Editing a nanobody against a NirD/YgiW/YdeI family stress tolerance protein

The target is a NirD/YgiW/YdeI family stress tolerance protein from Myxococcota, possibly a single domain of it.

Target sequence: MAKLRGTVRRSDLEGGTWQLETDQGERYQLTGKLDGARDGGKVELDGKVDRSAMSFQMTAPIFKVNKLKALP

Starting nanobody, numbered sequentially along the chain: QVQLQESGGGLVQPGGSLRLSCAASGRISSASFKSWFRQAPGKEREFVAVALASGGLTFYADSVQGRFTVSRDDAKNTVYLQMNSLKPEDTAVYYCAILEFRSGGPPLRYWGQGTQVTVSA

Backbone model:
């Protein structure tokens, strides 16, 4: 399990997916339990990096969210 | 064009240790994933370890978990792989790979040339 902190953005690509830009500038595609996500909202996410996204293609990784905490 | 170069490979006995280094020829943003992959003869290139920028997070392939440690030194533009308790099954060419995130564009991908690690009695 891992925690990531940053700003969520709604992307209209692929029918309205969510992305996280971490405070360090990394970008993740998000899946999982995203109740409470708001475009531009600051969050702390508990979840898991999808290790298949770390393989041969070096594409933007997927983070499967278990818990979303909105931050002020 | 930034180029990656691995070093520290060699021949080692089972149970031994090696430390790999990967140096970049130019600056790479700290907003990056710095990774190691390996390719054994007759096999596909496989993920070994990654150091994410956020929170010091690291992830490992199941086959190396507990034996290998990835770390990064962004000031030196370098990523390391400490390999302990080496087994013959770890014999492979090890590649450094970096995914660099940029504002306003797709991420850039960099691959190193590879360094040979051989674990043999």
């Amino acid at each position: 399990m891992a925690k990531l902190r940053g700003t969520v953005r709604r992307s209209d690509l692929e029918g309205g997916t969510w992305q996280l830009e971490t405070d360090q500038g990394e970008r993740y595609q998000l899946t999982g339990k995203l109740d409470g996500a708001r475009d531009g909202g600051k969050v702390e996410l508990d979840g898991k990096v999808d290790r298949s996204a770390m393989s041969f293609q070096m594409t933007a990784p997927i983070f499967k969210v278990n818990k979303l905490k909105a931050l002020p | 064009q930034v180029q990656l170069q691995e070093s520290g490979g060699g021949l080692v006995q089972p149970g031994g240790s090696l430390r790999l280094s990967c140096a970049a020829s130019g600056r790479i943003s700290s907003a990056s994933f710095k990774s190691w992959f390996r390719q054994a003869p007759g096999k596909e290139r496989e993920f070994v370890a990654v150091a994410l920028a956020s929170g010091g997070l690291t992830f490992y392939a199941d086959s190396v978990q507990g034996r290998f440690t990835v770390s990064r030194d962004d000031a030196k533009n370098t990523v390391y792989l400490q390999m302990n308790s080496l087994k013959p099954e770890d014999t492979a060419v090890y590649y450094c790979a970096i995914l660099e995130f940029r504002s306003g564009g797709p991420p850039l991908r960099y691959w190193g040339q590879g360094t040979q690690v051989t674990v043999s009695a």

All structures and effects described here are computed predictions, and none has been verified by measurement.

Step 1. The edit is A to N at position 31 in CDR1, where the alanine rests against target G25. The predicted effect on binding is unfavorable, and the model no longer places the nanobody with confidence. A glycine offers mostly backbone to lean on, so there may be little room for more than a methyl group.

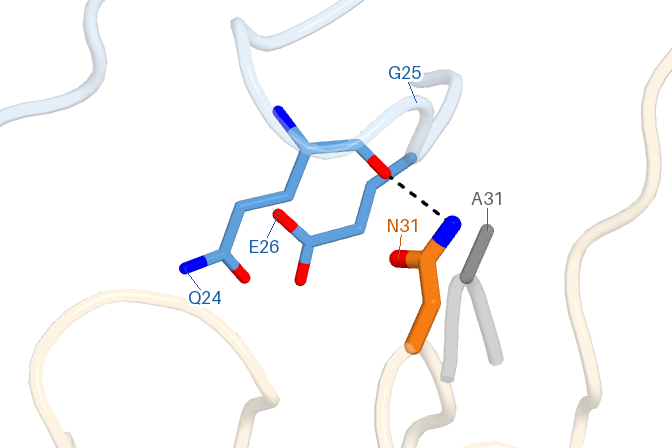
A to N at position 31 near target Q24, G25 and E26, with the old side chain gray, the new one orange and target residues blue. Only one of the repeated predictions is pictured each time, with dashes for its possible hydrogen bonds; only those that persist from model to model count as bonds in the text.

Step 2. CDR3 residue R102, which makes a backbone hydrogen bond to target R27, becomes D. This binder is expected to engage the target about as tightly as the baseline, which stays. The backbone bond survives the charge reversal, suggesting that the side chain matters little. Elsewhere, binder F101 picks up target P61, while binder S54 and R109 lose their hydrogen bonds to T22 and M58, respectively.

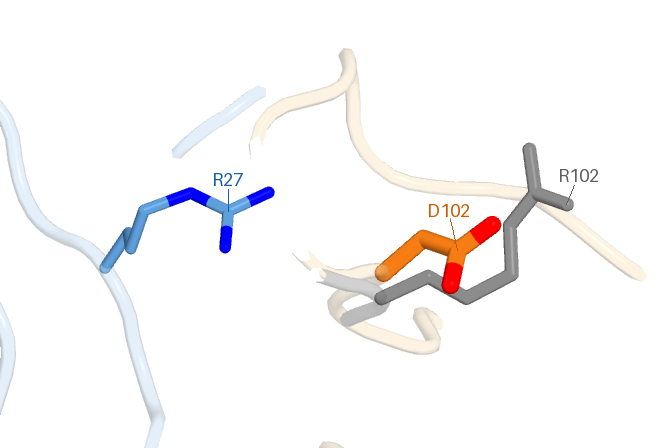
R to D at position 102, beside target R27.

Step 3. CDR3 takes two edits: I to V at position 98, which only grazes target M58, and F to R at 101, where the ring lies against target E26 and R27. The pair is predicted to be unfavorable for binding, and no reliable pose emerges. Placing an arginine beside R27 could be costly, but the edits cannot be separated here.

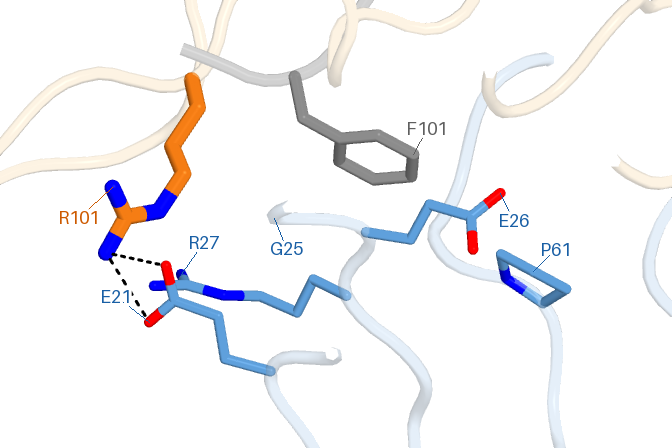
F to R at position 101, with target E21, G25, E26, R27 and P61.

Step 4. The same ring on target E26 and R27 is now changed alone, F to L at position 101. Predicted binding goes down against the baseline, and the pose is uncertain. Hydrophobicity is apparently not enough; a flat aromatic face probably suits these long side chains better than a branched one.

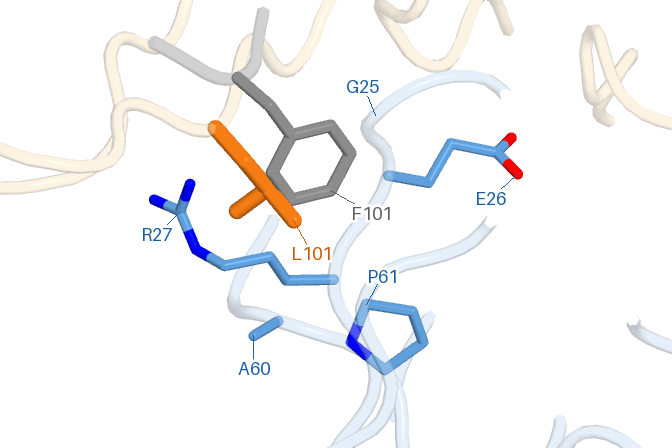
F to L at position 101, overlaid on the earlier pose, with target G25, E26, R27, A60 and P61.

Step 5. S to G at position 35 in CDR1 comes with R to K at 109 in CDR3. The serine just brushes target M58, while the arginine lies against M58 and hydrogen-bonds to the backbone of both Q57 and M58. The computed call is neutral, and the baseline stays. G35 makes no consistent contact, K109 keeps only the Q57 bond, and binder L52 settles against target Y28. The full set of arginine contacts seems dispensable in this combination.

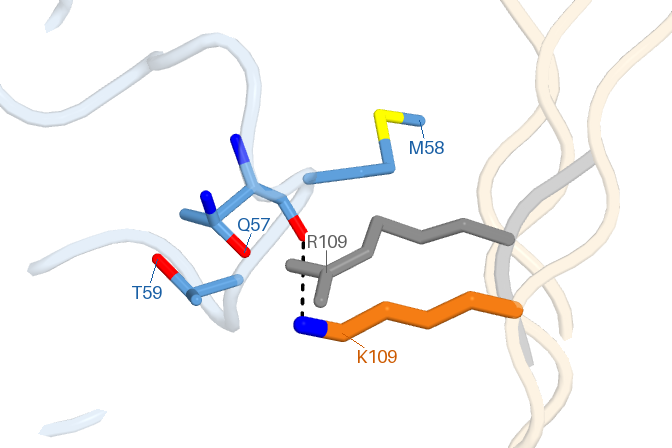
R to K at position 109, with target Q57, M58 and T59.

Step 6. The same two residues around target M58 change differently: S to L at position 35 and R to T at 109. This binder is predicted to hold about as tightly as the baseline and is not kept. Both new side chains contact M58, but the hydrogen bonds from 109 are gone. Added packing may offset that loss.

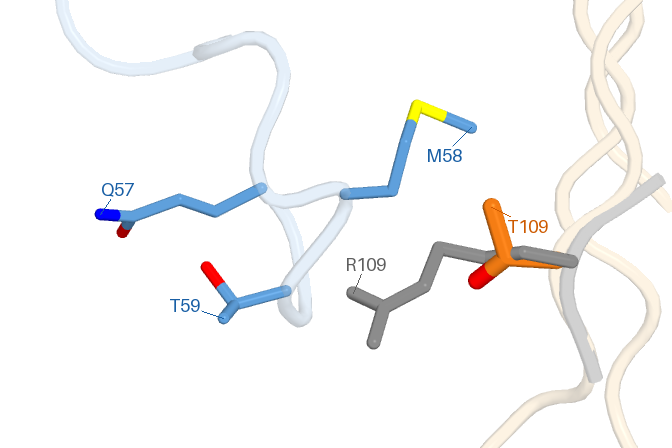
R to T at position 109, with target Q57, M58 and T59.

Step 7. Next is R to S at position 102, the residue with the backbone bond to target R27. The edit is neutral for predicted binding and is not carried forward. Serine keeps the bond just as aspartate does, which supports a main-chain role for this position.

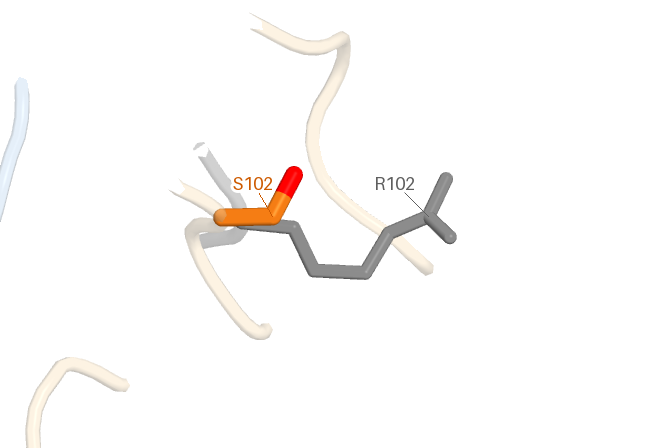
R to S at position 102, with no target residue near enough to draw.

Step 8. The edit is L to M at position 52 in CDR2, where leucine makes only glancing contact with target E26, Y28, V49 and M54. Modelled binding is flat, so the baseline stays. Methionine does pack against Y28, V49 and M54, yet filling this space brings no evident benefit.

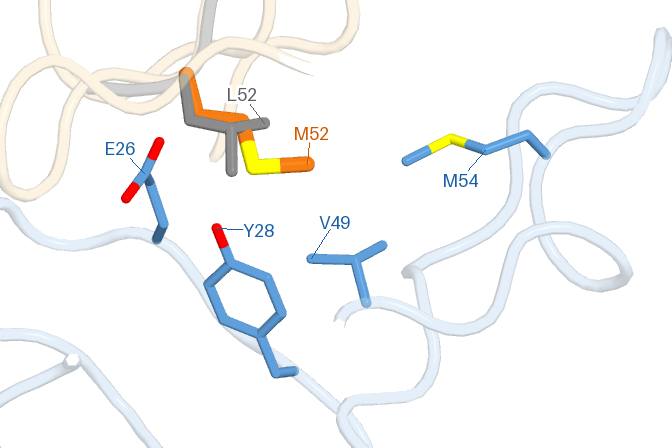
L to M at position 52, among target E26, Y28, V49 and M54.

Step 9. A to L at position 53 in CDR2 is paired with R to W at 109. The alanine touches target E26 and makes a backbone hydrogen bond to it; the arginine holds target Q57 and M58. The predicted effect is neutral, and neither edit is kept. L53 retains the E26 contacts and reaches Q24. W109 packs against M58 and bonds to its backbone, but binder A97, L99 and W111 all lose M58, so the indole may simply replace existing packing.

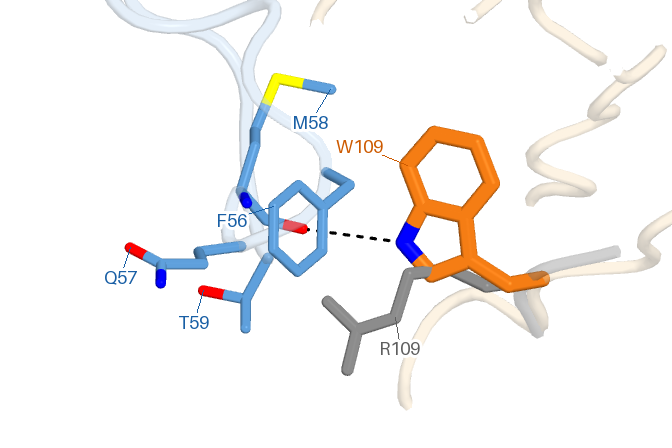
R to W at position 109, with target F56, Q57, M58 and T59.

Step 10. The alanine against target G25 changes again, A to Q at position 31. This binder is expected to engage less tightly than the baseline, and its placement is unreliable. A longer, more flexible amide seems no easier to accommodate than asparagine.

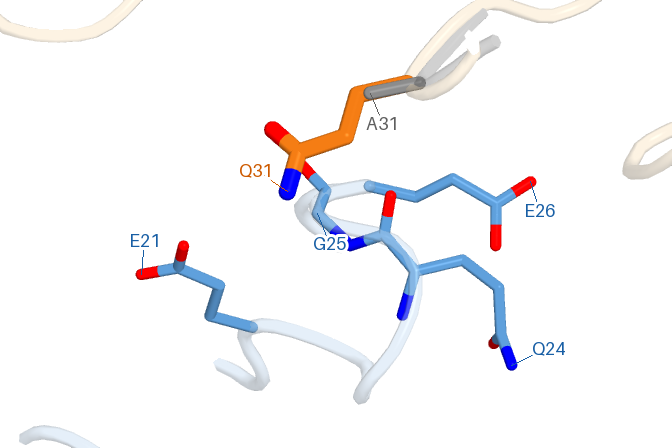
A to Q at position 31, overlaid on the earlier pose, with target E21, Q24, G25 and E26.

Step 11. The edits are S to Y at position 35, which skims target M58, and F to W at 59 in CDR2, which contacts target V49. Together they are predicted to favor binding, and this becomes the baseline. Y35 packs against M58, and W59 against R51 and M54. Broad rings make good partners for methionine and arginine side chains, a plausible reason for the gain, though neither edit can take the credit alone.

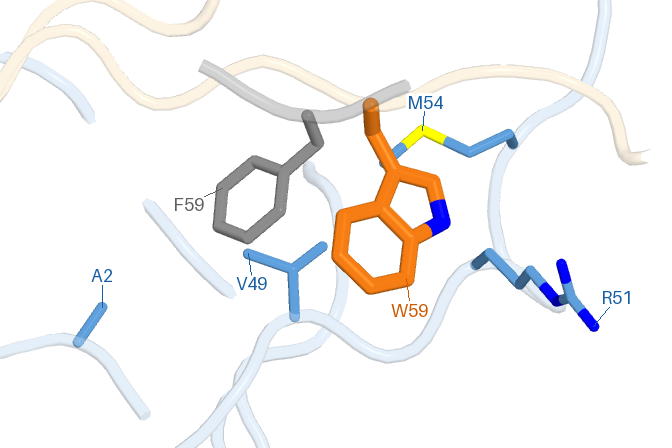
F to W at position 59, with target A2, V49, R51 and M54.

Step 12. On the new baseline, F to Q at position 101 replaces the ring lying on target E26 and R27. Predicted binding falls, and the model cannot settle on a pose. With glutamine faring poorly alongside leucine, the aromatic ring itself looks important.

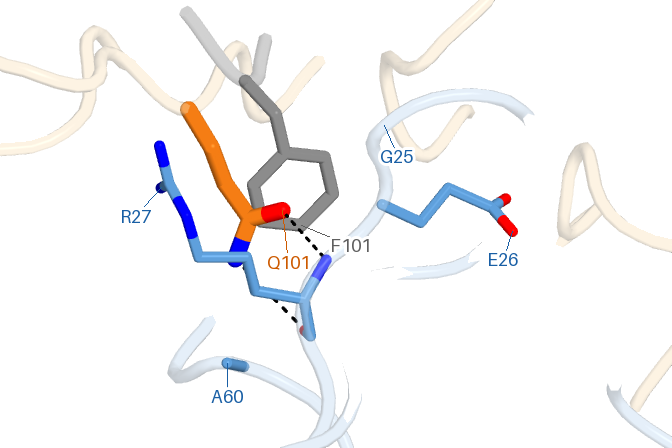
F to Q at position 101, with target G25, E26, R27 and A60.

Step 13. The edit is S to Y at position 32 in CDR1, where serine has no lasting contact with the target. The computed call is unfavorable. Tyrosine makes no lasting contact either, so the contacts do not explain the loss.

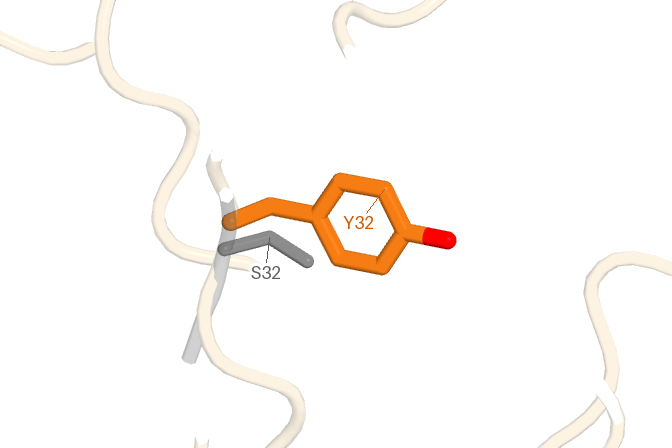
S to Y at position 32, with no target residue near enough to draw.

Step 14. R to L at position 109 changes, on its own, the residue that packs against target M58 and bonds to the Q57 and M58 backbone. In the model, this binder probably engages less tightly than the baseline. Leucine keeps the packing but cannot make the hydrogen bonds. They may therefore contribute, although threonine also lacks them and is tolerated alongside L35 in step 6.

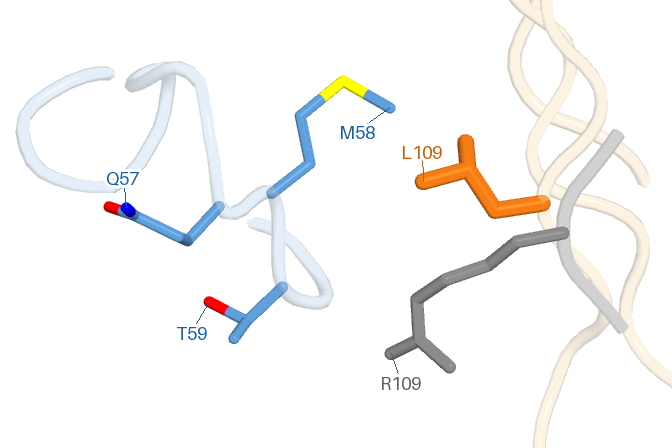
R to L at position 109, with target Q57, M58 and T59.

Step 15. The edit is Y to H at position 35, where tyrosine rests on target M58. It is predicted to be unfavorable for binding. Histidine still contacts M58, but its smaller, more polar ring probably covers the methionine less well. This suggests that Y35 contributes to the present baseline.

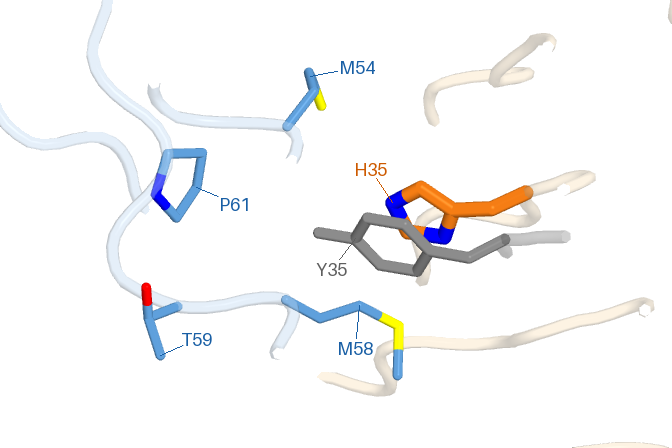
Y to H at position 35, with target M54, M58, T59 and P61.

Step 16. A to R at position 31 replaces the methyl group against target G25. Predicted binding drops sharply, with no trustworthy pose. Acidic target residues nearby do not rescue the arginine. All three replacements here are larger and more polar than alanine, and crowding is a likely common cause.

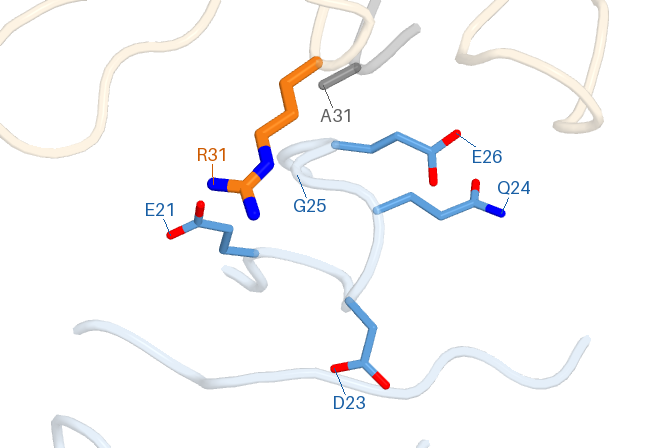
A to R at position 31, with target E21, D23, Q24, G25 and E26.

Step 17. The edit is L to S at position 52, where leucine in this baseline only brushes target Y28 and V49. The predicted call is favorable, and the serine is carried forward. It makes only light contact with E26 and Y28, while binder S54 gains packing against target T22 and A53 loses its packing against E26. Since the extra contacts of methionine bring nothing, a small residue may help by letting CDR2 seat differently.

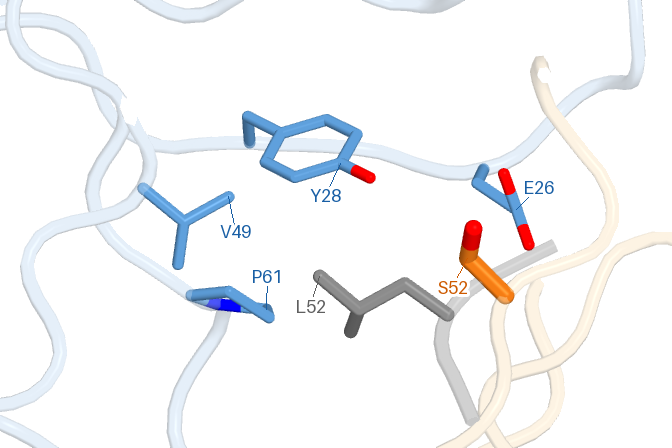
L to S at position 52, with target E26, Y28, V49 and P61.

Step 18. G to A at position 55 changes a CDR2 residue with no consistent target contact. This binder is expected to engage more tightly and becomes the baseline. The methyl group just reaches target K3 and L4, and binder Y35 now also contacts target M54. With so little direct contact, stiffening of the loop may be part of the reason.

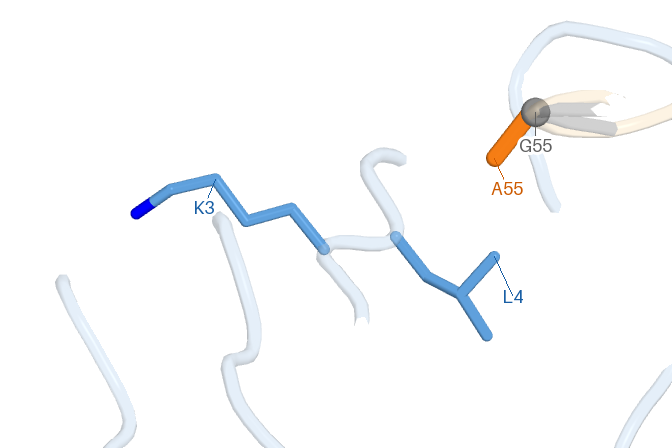
G to A at position 55, with target K3 and L4.

Step 19. The edit is A to S at position 53, which makes a backbone hydrogen bond to target E26. It is unfavorable for predicted binding. Serine keeps that bond and adds another to E26, and binder W59 gains target Y28. However, Y35 loses target M54 and W59 loses P61. The extra bond may not repay the disturbed packing.

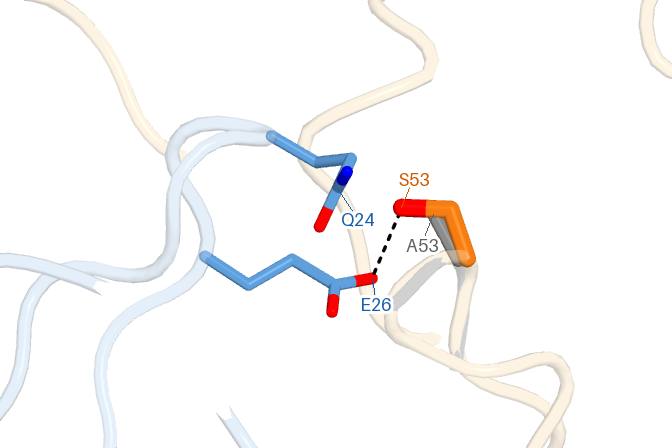
A to S at position 53, with target Q24 and E26.

The best design is the one from step 18, carrying Y35, S52, A55 and W59. Its predicted binding is far better than that of the starting nanobody, and its interface is modelled with confidence.

Final sequence: QVQLQESGGGLVQPGGSLRLSCAASGRISSASFKYWFRQAPGKEREFVAVASASAGLTWYADSVQGRFTVSRDDAKNTVYLQMNSLKPEDTAVYYCAILEFRSGGPPLRYWGQGTQVTVSA

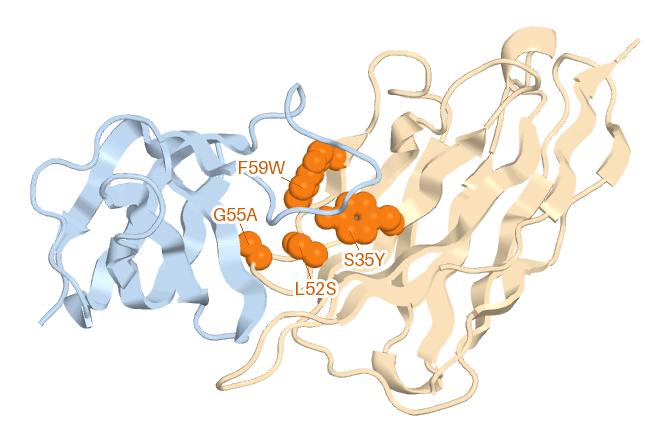
The whole final complex, with the target pale blue, the binder pale orange and side chains that differ from the start as orange spheres.

The predictions favor a binder that covers the target's M54 to M58 loop with aromatic and hydrophobic side chains. Binder Y35, F37, F47, W59, A97, L99 and W111 do this, with tyrosine preferred over histidine at 35. W59 also spans target V49, R51 and P61, while binder D62 forms a salt bridge with R51 and Y60 makes a backbone bond to it. Arginine is the safest choice at 109, though other residues are tolerated in paired edits.

Along target T22 to Y28, the favored arrangement combines rings at binder positions 33 and 101 with hydrogen bonds from A53, S54 and the backbone of 102, whose side chain can vary. Small residues suit the rest: alanine at 31 and 55, and serine at 52. The predictions argue against larger polar residues at 31, loss of the ring at 101, tyrosine at 32 and serine at 53, and an added contact does not by itself improve modelled binding.